Student: The target is ribosome-binding factor A from Candidatus Buchananbacteria: MAGRMEKVDELIAQQLGQIIVSEVELPKGSIVTITNVKTSPDLKHAKVSLSILPDDNKREVMSLLINNAYEFQKILNEKVTLRSVPKLRFQIDDSGQKAAELEALLDNLQ

The starting binder is an antibody Fv, numbered sequentially along each chain: VH: EVQLVQSGPELKKPGASVKVSCKASGYIFELYEYNWVRQAPGQGLEWMGWIFGLPIETTYADDFKGRFVFSLDTSVSTAYLQISSLKAEDTAVYYCERDNSGDNWGQGTLVTVSS VL: DIQVTQSPSSLSASVGDRVTITCITSTDIDNSLNWYQQKPGKVPKLLISGASKLQPGVPSRFSGSGSGTDFTLTISSLQPEDVATYYCLQKIAQHKTFGQGTKVEIK

Backbone model:
């Protein structure tokens, strides 16, 4: 059970990463990272956590991904041979930004 | 800094309605999930459901289907909980919470329903 | 419908004691479990996310462990400021579930 869920999460992360790169052009200088995928035990939903940099581009990038979510979902459904492919839901992950901000502050104390 | 500021306490009679607000600041409002959590006096935390703004989607815990309605107003960055046909057992503190970004809770709104 | 059974419902311990609180879920939730602390009259505070990830600013005497269905919050050396009610929350499904809470007091 635990190994199956981890495999589903990894498959979705890998395929979705490729799909995003092939289907949309991100604003210049933007970086999007899939930081985590968590699929529900009933395999109906998958939470896709994203880190988006720089902050100034966060809204534009997020809107672009959400506006294309139906197409990403369609392609994922075609590429994956899962019995039931989870519905994708995007969310922002700010944890890495908080850590980087703290380290920058500490560096300035030299 | 992200803040969730909730509306003030409410005193209501049975059968009335109440609308609790949860105003967000310092971030892109519609890109996050907003949870509502109830805590009756002396009781534990009870997850009521969530609402997500883009695309609009809601989920209610089974005990909260019916009289409880979540909504968002993106123009003022505010999430709402509306409770209709208030009962005495609705007396509780109601919290809003933003998921996905550390620990972000509103201060709570006490709703008191009494004759 | 994922059930979460938290135990004990309350406990009383001395300063310096090791305290252990458990949550058991009705189905495998991987590591999608948070631990919260709520002091009297205060809002809940996130201590641990993802079963074991200690949040910034949380004392290192707090630790979380477990995966699948069995989860534990440990306070290695109880301090007076740890008097609170503790809750676990499963968040893997669309419907989230809090444990019933564990009230921790000092003897």
């Amino acid at each position: 059970m635990a190994g199956r869920m981890e495999k589903v999460d990894e498959l979705i992360a890998q395929q979705l990463g490729q799909i995003i790169v092939s289907e949309v052009e991100l604003p210049k200088g933007s970086i999007v990272t899939i930081t985590n995928v968590k699929t529900s035990p009933d395999l109906k939903h998958a939470k896709v956590s994203l880190s988006i940099l720089p902050d100034d581009n966060k809204r534009e990038v997020m809107s672009l991904l959400i506006n294309n979510a139906y197409e990403f979902q369609k392609i994922l459904n075609e590429k994956v041979t899962l019995r039931s492919v989870p519905k994708l839901r995007f969310q922002i992950d700010d944890s890495g930004q908080k850590a980087a901000e703290l380290e920058a502050l500490l560096d300035n104390l030299q | 800094e992200v803040q969730l500021v909730q509306s003030g306490p409410e005193l209501k009679k049975p059968g009335a309605s109440v609308k609790v607000s949860c105003k967000a600041s310092g971030y892109i409002f519609e890109l996050y999930e907003y949870n509502w959590v109830r805590q009756a006096p002396g009781q534990g935390l009870e997850w009521m459901g969530w609402i997500f703004g883009l695309p609009i989607e809601t989920t209610y815990a089974d005990d909260f289907k019916g009289r409880f309605v979540f909504s968002l107003d993106t123009s003022v960055s505010t999430a709402y909980l509306q409770i209709s046909s208030l009962k005495a057992e609705d007396t509780a503190v109601y919290y809003c919470e933003r998921d996905n970004s550390g620990d972000n809770w509103g201060q709570g709104t006490l709703v008191t329903v009494s004759s | 419908d994922i059930q979460v059974t938290q135990s004990p419902s309350s406990l009383s311990a001395s300063v310096g004691d090791r305290v252990t609180i458990t949550c058991i879920t009705s189905t495998d939730i991987d590591n999608s479990l948070n631990w919260y602390q709520q002091k009297p009259g205060k809002v809940p505070k996130l201590l641990i996310s993802g079963a074991s990830k200690l949040q910034p600013g949380v004392p290192s005497r707090f630790s979380g462990s477990g995966s699948g269905t069995d989860f534990t919050l440990t306070i290695s050396s109880l301090q007076p400021e740890d008097v609170a009610t503790y809750y676990c929350l499963q968040k893997i499904a669309q419907h989230k579930t809090f444990g019933q809470g564990t009230k921790v007091e000092i003897k």

Where do they meet?

Tutor: The heavy chain covers target helix residues K58, R59, M62 and I66, along with R89, Q91, I92 and D94. The light chain faces target D9, K38, P41, H45 and K47. All structures and binding effects here are computed, not measured.

Student: What does heavy-chain S101T do?

Tutor: This CDR-H3 serine hydrogen-bonds to target D94 and rests against it. Predicted binding is about the same, so the starting design remains the current lead. Threonine only grazes target D94, S95 and K98, suggesting that the bond is dispensable.

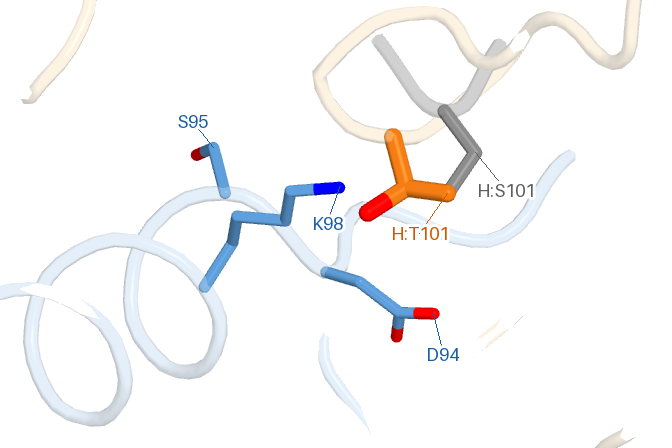
Heavy-chain S101T, with the old side chain gray, the new one orange, and target D94, S95 and K98 blue. The close-ups each come from a single predicted structure, whose polar contacts are dashed; the text follows the consensus of the predictions, so the two can differ.

Student: And heavy-chain Y32L?

Tutor: The CDR-H1 tyrosine lies against target I92 and hydrogen-bonds to D94. The modelled interface deteriorates sharply, and no reliable pose emerges. Leucine lacks both ring and hydroxyl, and either could matter.

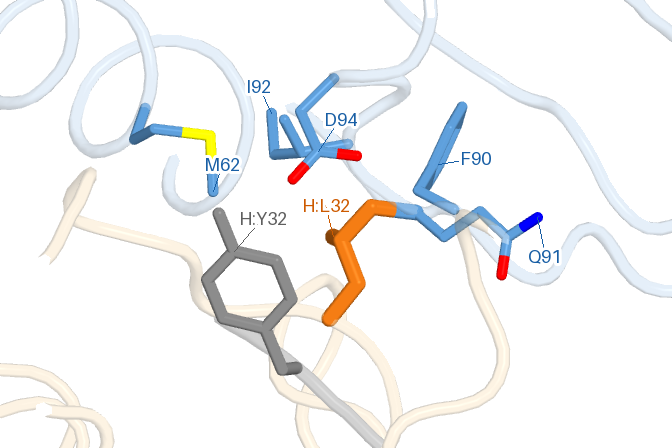
Heavy-chain Y32L near target I92 and D94.

Student: What about heavy-chain L31P/Y32W/R98N/D99R?

Tutor: In CDR-H1, L31 touches target M62 and I92, and Y32 meets target I92 and D94. In CDR-H3, R98 forms a salt bridge with target D94, while D99 has no steady partner. This variant is predicted to bind far worse. Its placement is uncertain, and no single change can be blamed.

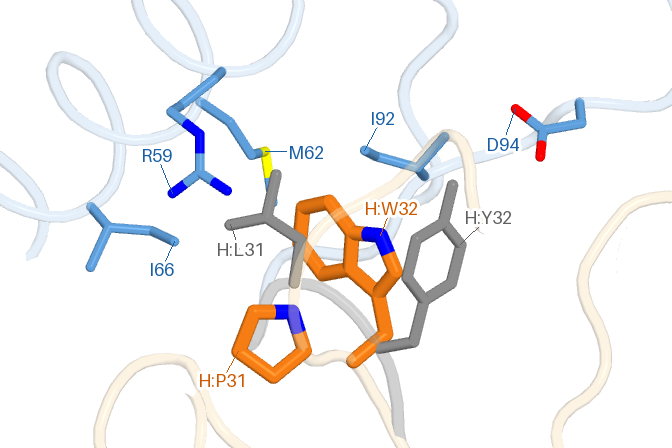
Heavy-chain L31P/Y32W laid onto the earlier design's pose, near target M62, I92 and D94.

Student: How does heavy-chain T58S fare?

Tutor: This CDR-H2 threonine makes no lasting target contact. Predicted binding hardly moves, probably because serine makes none either.

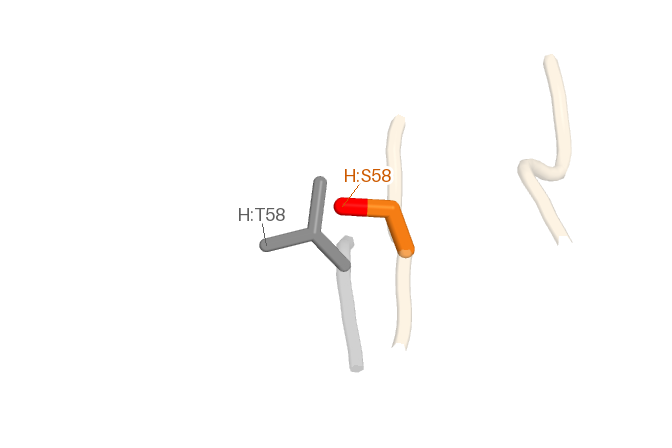
Heavy-chain T58S, with no target residue close enough to draw.

Student: What happens with light-chain D30W?

Tutor: The CDR-L1 aspartate pairs with target K38 but sits near the similarly negative target D9. The modelled interface is about as good as before, and the change is not kept. Tryptophan leans on target E6 and K38 and hydrogen-bonds to E6. These contacts, with others gained elsewhere, may just offset the lost salt bridge.

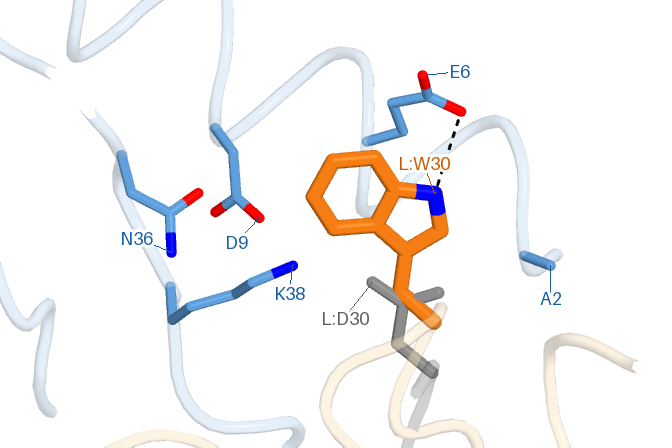
Light-chain D30W near target E6, D9 and K38.

Student: And light-chain S32N?

Tutor: This CDR-L1 serine only brushes target K38. The variant is predicted to bind much more weakly and has no dependable pose. So faint a contact doesn't explain the loss.

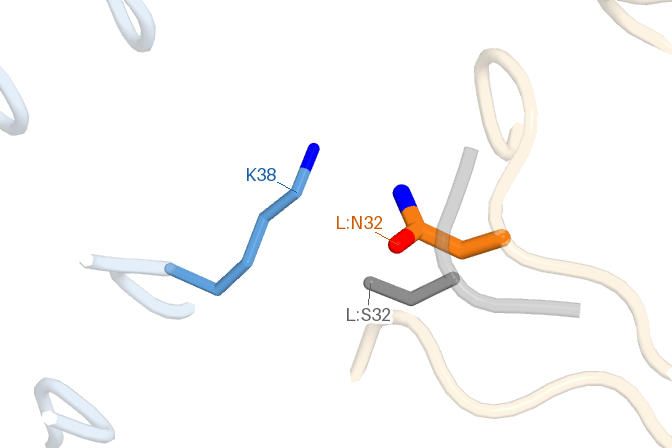
Light-chain S32N beside target K38.

Student: What of light-chain Q94S?

Tutor: The CDR-L3 glutamine lies against target H45 and hydrogen-bonds to it. Predicted binding is weaker. The pose is uncertain, but serine may be too short to cover the histidine.

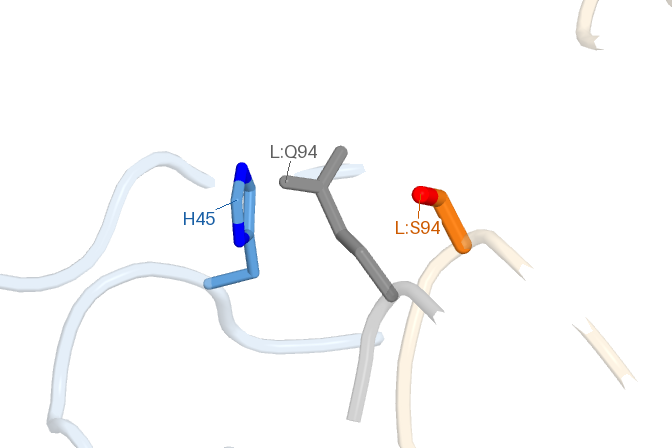
Light-chain Q94S beside target H45.

Student: How about light-chain D30R?

Tutor: Again this replaces the aspartate near target K38 and D9. The modelled interface improves, making this the current lead. Arginine forms a salt bridge with target D9, contacts M5 and E6, and hydrogen-bonds to the M5 backbone. Turning repulsion into attraction probably outweighs the loss of light-chain K91's backbone bond to target K47.

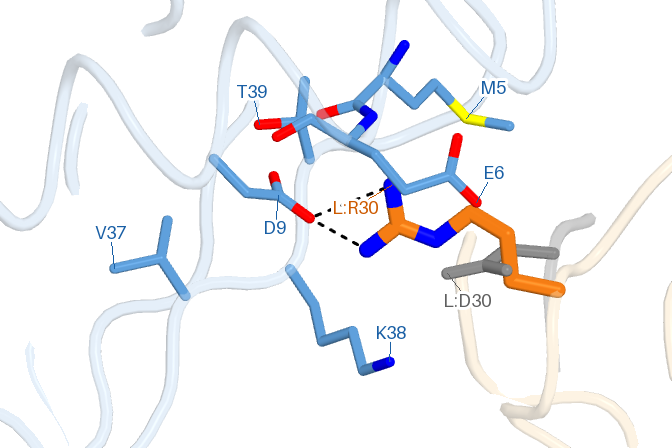
Light-chain D30R near target M5, E6 and D9.

Student: And heavy-chain F52Q?

Tutor: The CDR-H2 phenylalanine rests on target R89 and Q91. The change is predicted to stabilize the complex and joins the current lead. Glutamine hydrogen-bonds to target R89, so a polar partner may suit that charged side chain better, though contacts also shift elsewhere.

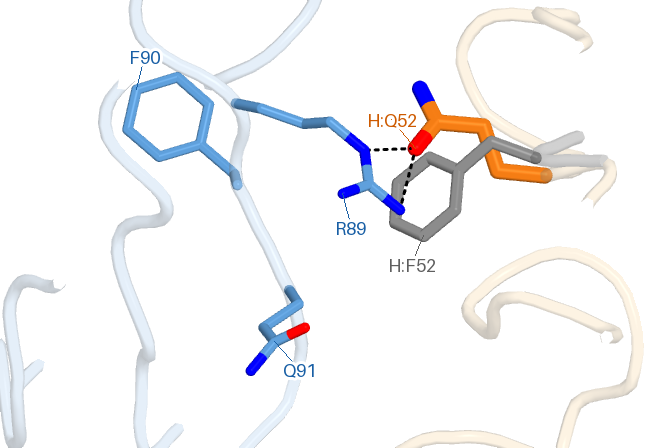
Heavy-chain F52Q near target R89 and Q91.

Student: What about heavy-chain N100S with light-chain D28S/R30K/Q94G?

Tutor: Heavy-chain N100 grazes target I92 and D94. Light-chain D28 brushes target P41, R30 engages target M5 and D9, and Q94 holds target H45. Predicted binding is far weaker. Lysine keeps the bridge to target D9 and both serines touch only lightly, but glycine gives up target H45, and heavy-chain L54 leaves target M62 and S63. Those losses may contribute, though no change is isolated.

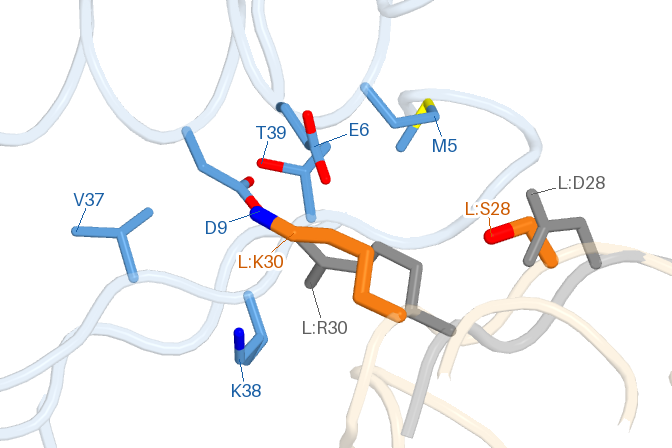
Light-chain D28S/R30K with target M5, E6 and D9.

Student: What does light-chain N31D do?

Tutor: In the current lead, this CDR-L1 asparagine has no steady partner. Predicted binding stays level, so the change is not adopted. Aspartate bridges to target K38 while heavy-chain R98 loses its bridge to target D94, possibly an even trade.

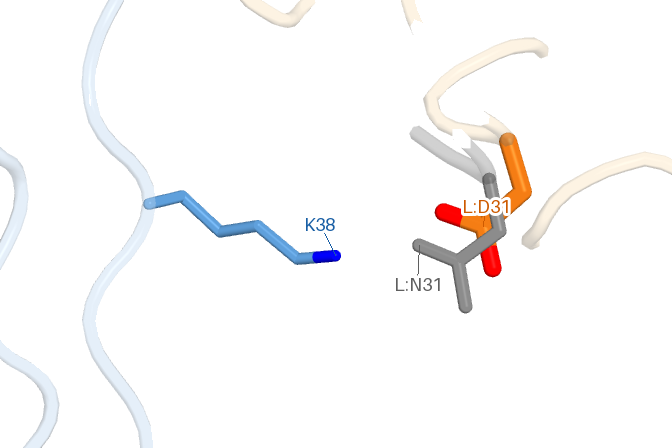
Light-chain N31D beside target K38.

Student: And heavy-chain L31V/Y32I with light-chain S32G/I92F?

Tutor: Heavy-chain L31 lies on target K58, R59 and M62, and Y32 on target I92 and D94. Light-chain S32 skims target K38, and light-chain I92 meets target P41. The set is predicted to destabilize the complex greatly, leaving no trustworthy pose. Losing the tyrosine is a plausible cause, given heavy-chain Y32L, but the other changes may contribute.

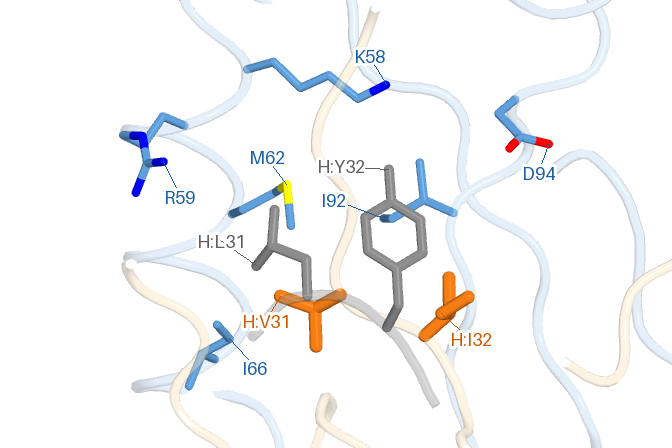
Heavy-chain L31V/Y32I near target M62, I92 and D94.

Student: How does heavy-chain L54N with light-chain D28I fare?

Tutor: The CDR-H2 leucine sits against target M62 and S63, and the CDR-L1 aspartate grazes target P41. This variant is predicted to bind worse. Asparagine contacts target I66 instead, while isoleucine scarcely reaches target A2 and P41. Poorer hydrophobic cover of the helix may be responsible, but the effects can't be separated.

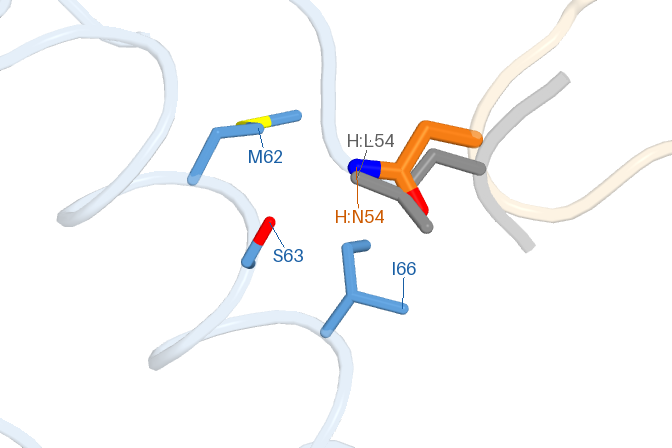
Heavy-chain L54N near target M62, S63 and I66.

Student: What of heavy-chain L31F/D99N?

Tutor: The leucine contacts target K58, R59 and M62, and the aspartate now pairs with target K47. The modelled interface deteriorates markedly. Phenylalanine retains target R59 and M62, the salt bridge disappears, and heavy-chain L54 slips off target M62 and S63. Added bulk, lost charge or both could be at fault.

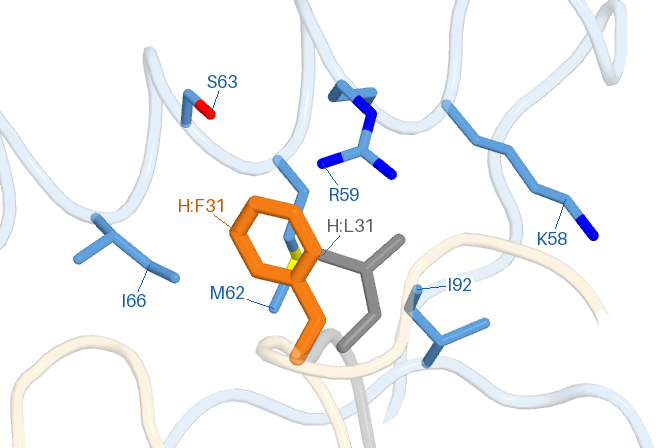
Heavy-chain L31F near target K58, R59 and M62.

Student: And heavy-chain Y34I with light-chain S32D?

Tutor: The CDR-H1 tyrosine has no stable target contact, and the serine brushes target K38. The variant is predicted to bind more tightly and becomes the current lead. Isoleucine also lacks a partner, but aspartate bridges to target K47, while heavy-chain R98 loses its bridge to target D94. Charge may explain the contrast with the similarly sized asparagine in light-chain S32N, although Y34I could help indirectly.

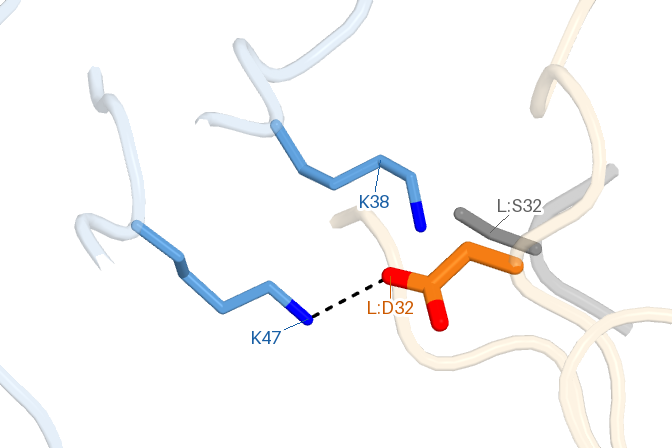
Light-chain S32D near target K38 and K47.

Student: What about heavy-chain I28T with light-chain Q94V?

Tutor: The CDR-H1 isoleucine now only skims target K58 and R59, and the glutamine still bonds to target H45. Predicted binding is little changed, so the current lead stands. Threonine rests on target R59 and valine on target H45, hinting that packing against the histidine can stand in for the hydrogen bond.

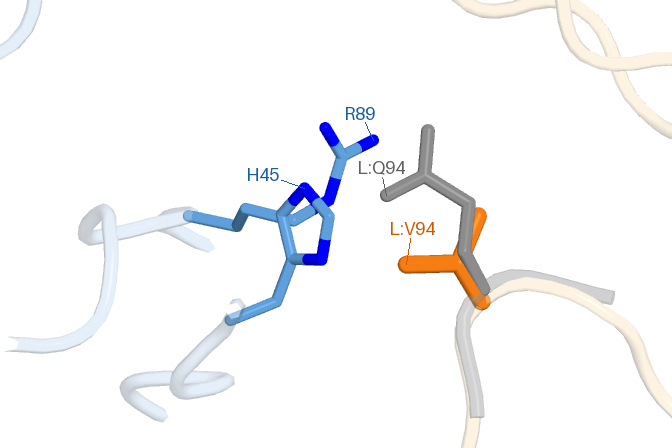
Light-chain Q94V near target H45 and R89.

Student: And heavy-chain N104W with light-chain N31D/Q94L/H95S?

Tutor: Heavy-chain N104 and light-chain H95, each in its chain's third CDR, lack steady contacts. Light-chain N31 grazes target K38, and Q94 bonds to target H45. Predicted binding is stronger, and these changes enter the current lead. Aspartate bridges to target K38, leucine lies across target H45 and R89, tryptophan just reaches target K98, and serine has no partner. Heavy-chain E57 also gains a bridge to target R89. The added packing and charge pairing probably help, but no change can claim the credit, and N31D alone was neutral earlier.

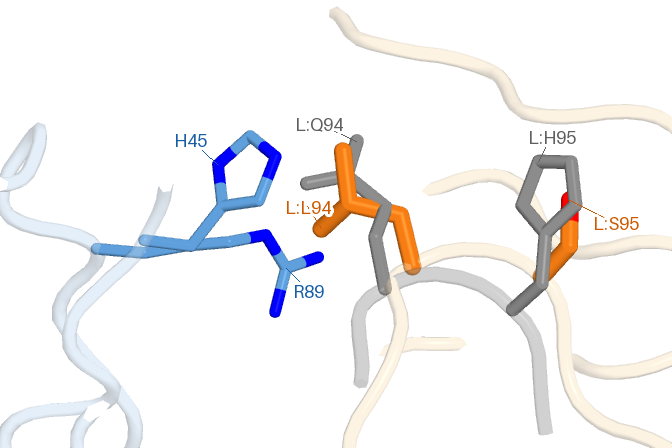
Light-chain Q94L/H95S near target H45 and R89.

Student: Which design comes out best overall?

Tutor: That one, which is predicted to bind far better than the start, with a confidently modelled interface. It carries heavy-chain Y34I/F52Q/N104W and light-chain D30R/N31D/S32D/Q94L/H95S: VH: EVQLVQSGPELKKPGASVKVSCKASGYIFELYEINWVRQAPGQGLEWMGWIQGLPIETTYADDFKGRFVFSLDTSVSTAYLQISSLKAEDTAVYYCERDNSGDWWGQGTLVTVSS VL: DIQVTQSPSSLSASVGDRVTITCITSTDIRDDLNWYQQKPGKVPKLLISGASKLQPGVPSRFSGSGSGTDFTLTISSLQPEDVATYYCLQKIALSKTFGQGTKVEIK

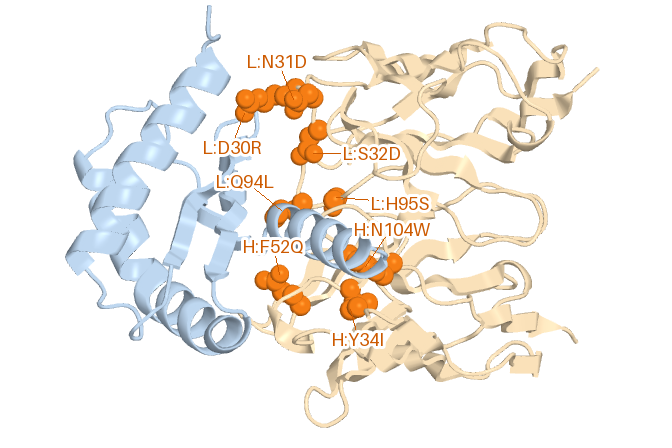
The whole final complex, with the target pale blue, the binder pale orange and side chains that differ from the start as orange spheres.

Student: So what does this target want from a binder?

Tutor: The predictions favor matched charges along CDR-L1: arginine at light-chain 30 for target E6 and D9, and aspartates at 31 and 32 for target K38 and K47. In CDR-L3, they favor side chains large enough to pack, with light-chain I92 on target P41 and light-chain L94 on target H45 and R89.

On the heavy chain, they favor keeping Y32 against target I92 and D94, with leucines at 31 and 54 on the helix around target M62. Heavy-chain E30 pairs with target R59, while heavy-chain E33, W50 and E57 surround target R89. Glutamine is preferred to phenylalanine at heavy-chain 52, although its hydrogen bond does not persist in the best design.

They disfavor leucine at heavy-chain 32, asparagine at light-chain 32 and very small residues at light-chain 94. Replacing heavy-chain L31, L54 or D99 also looks risky, though that evidence comes only from combined changes.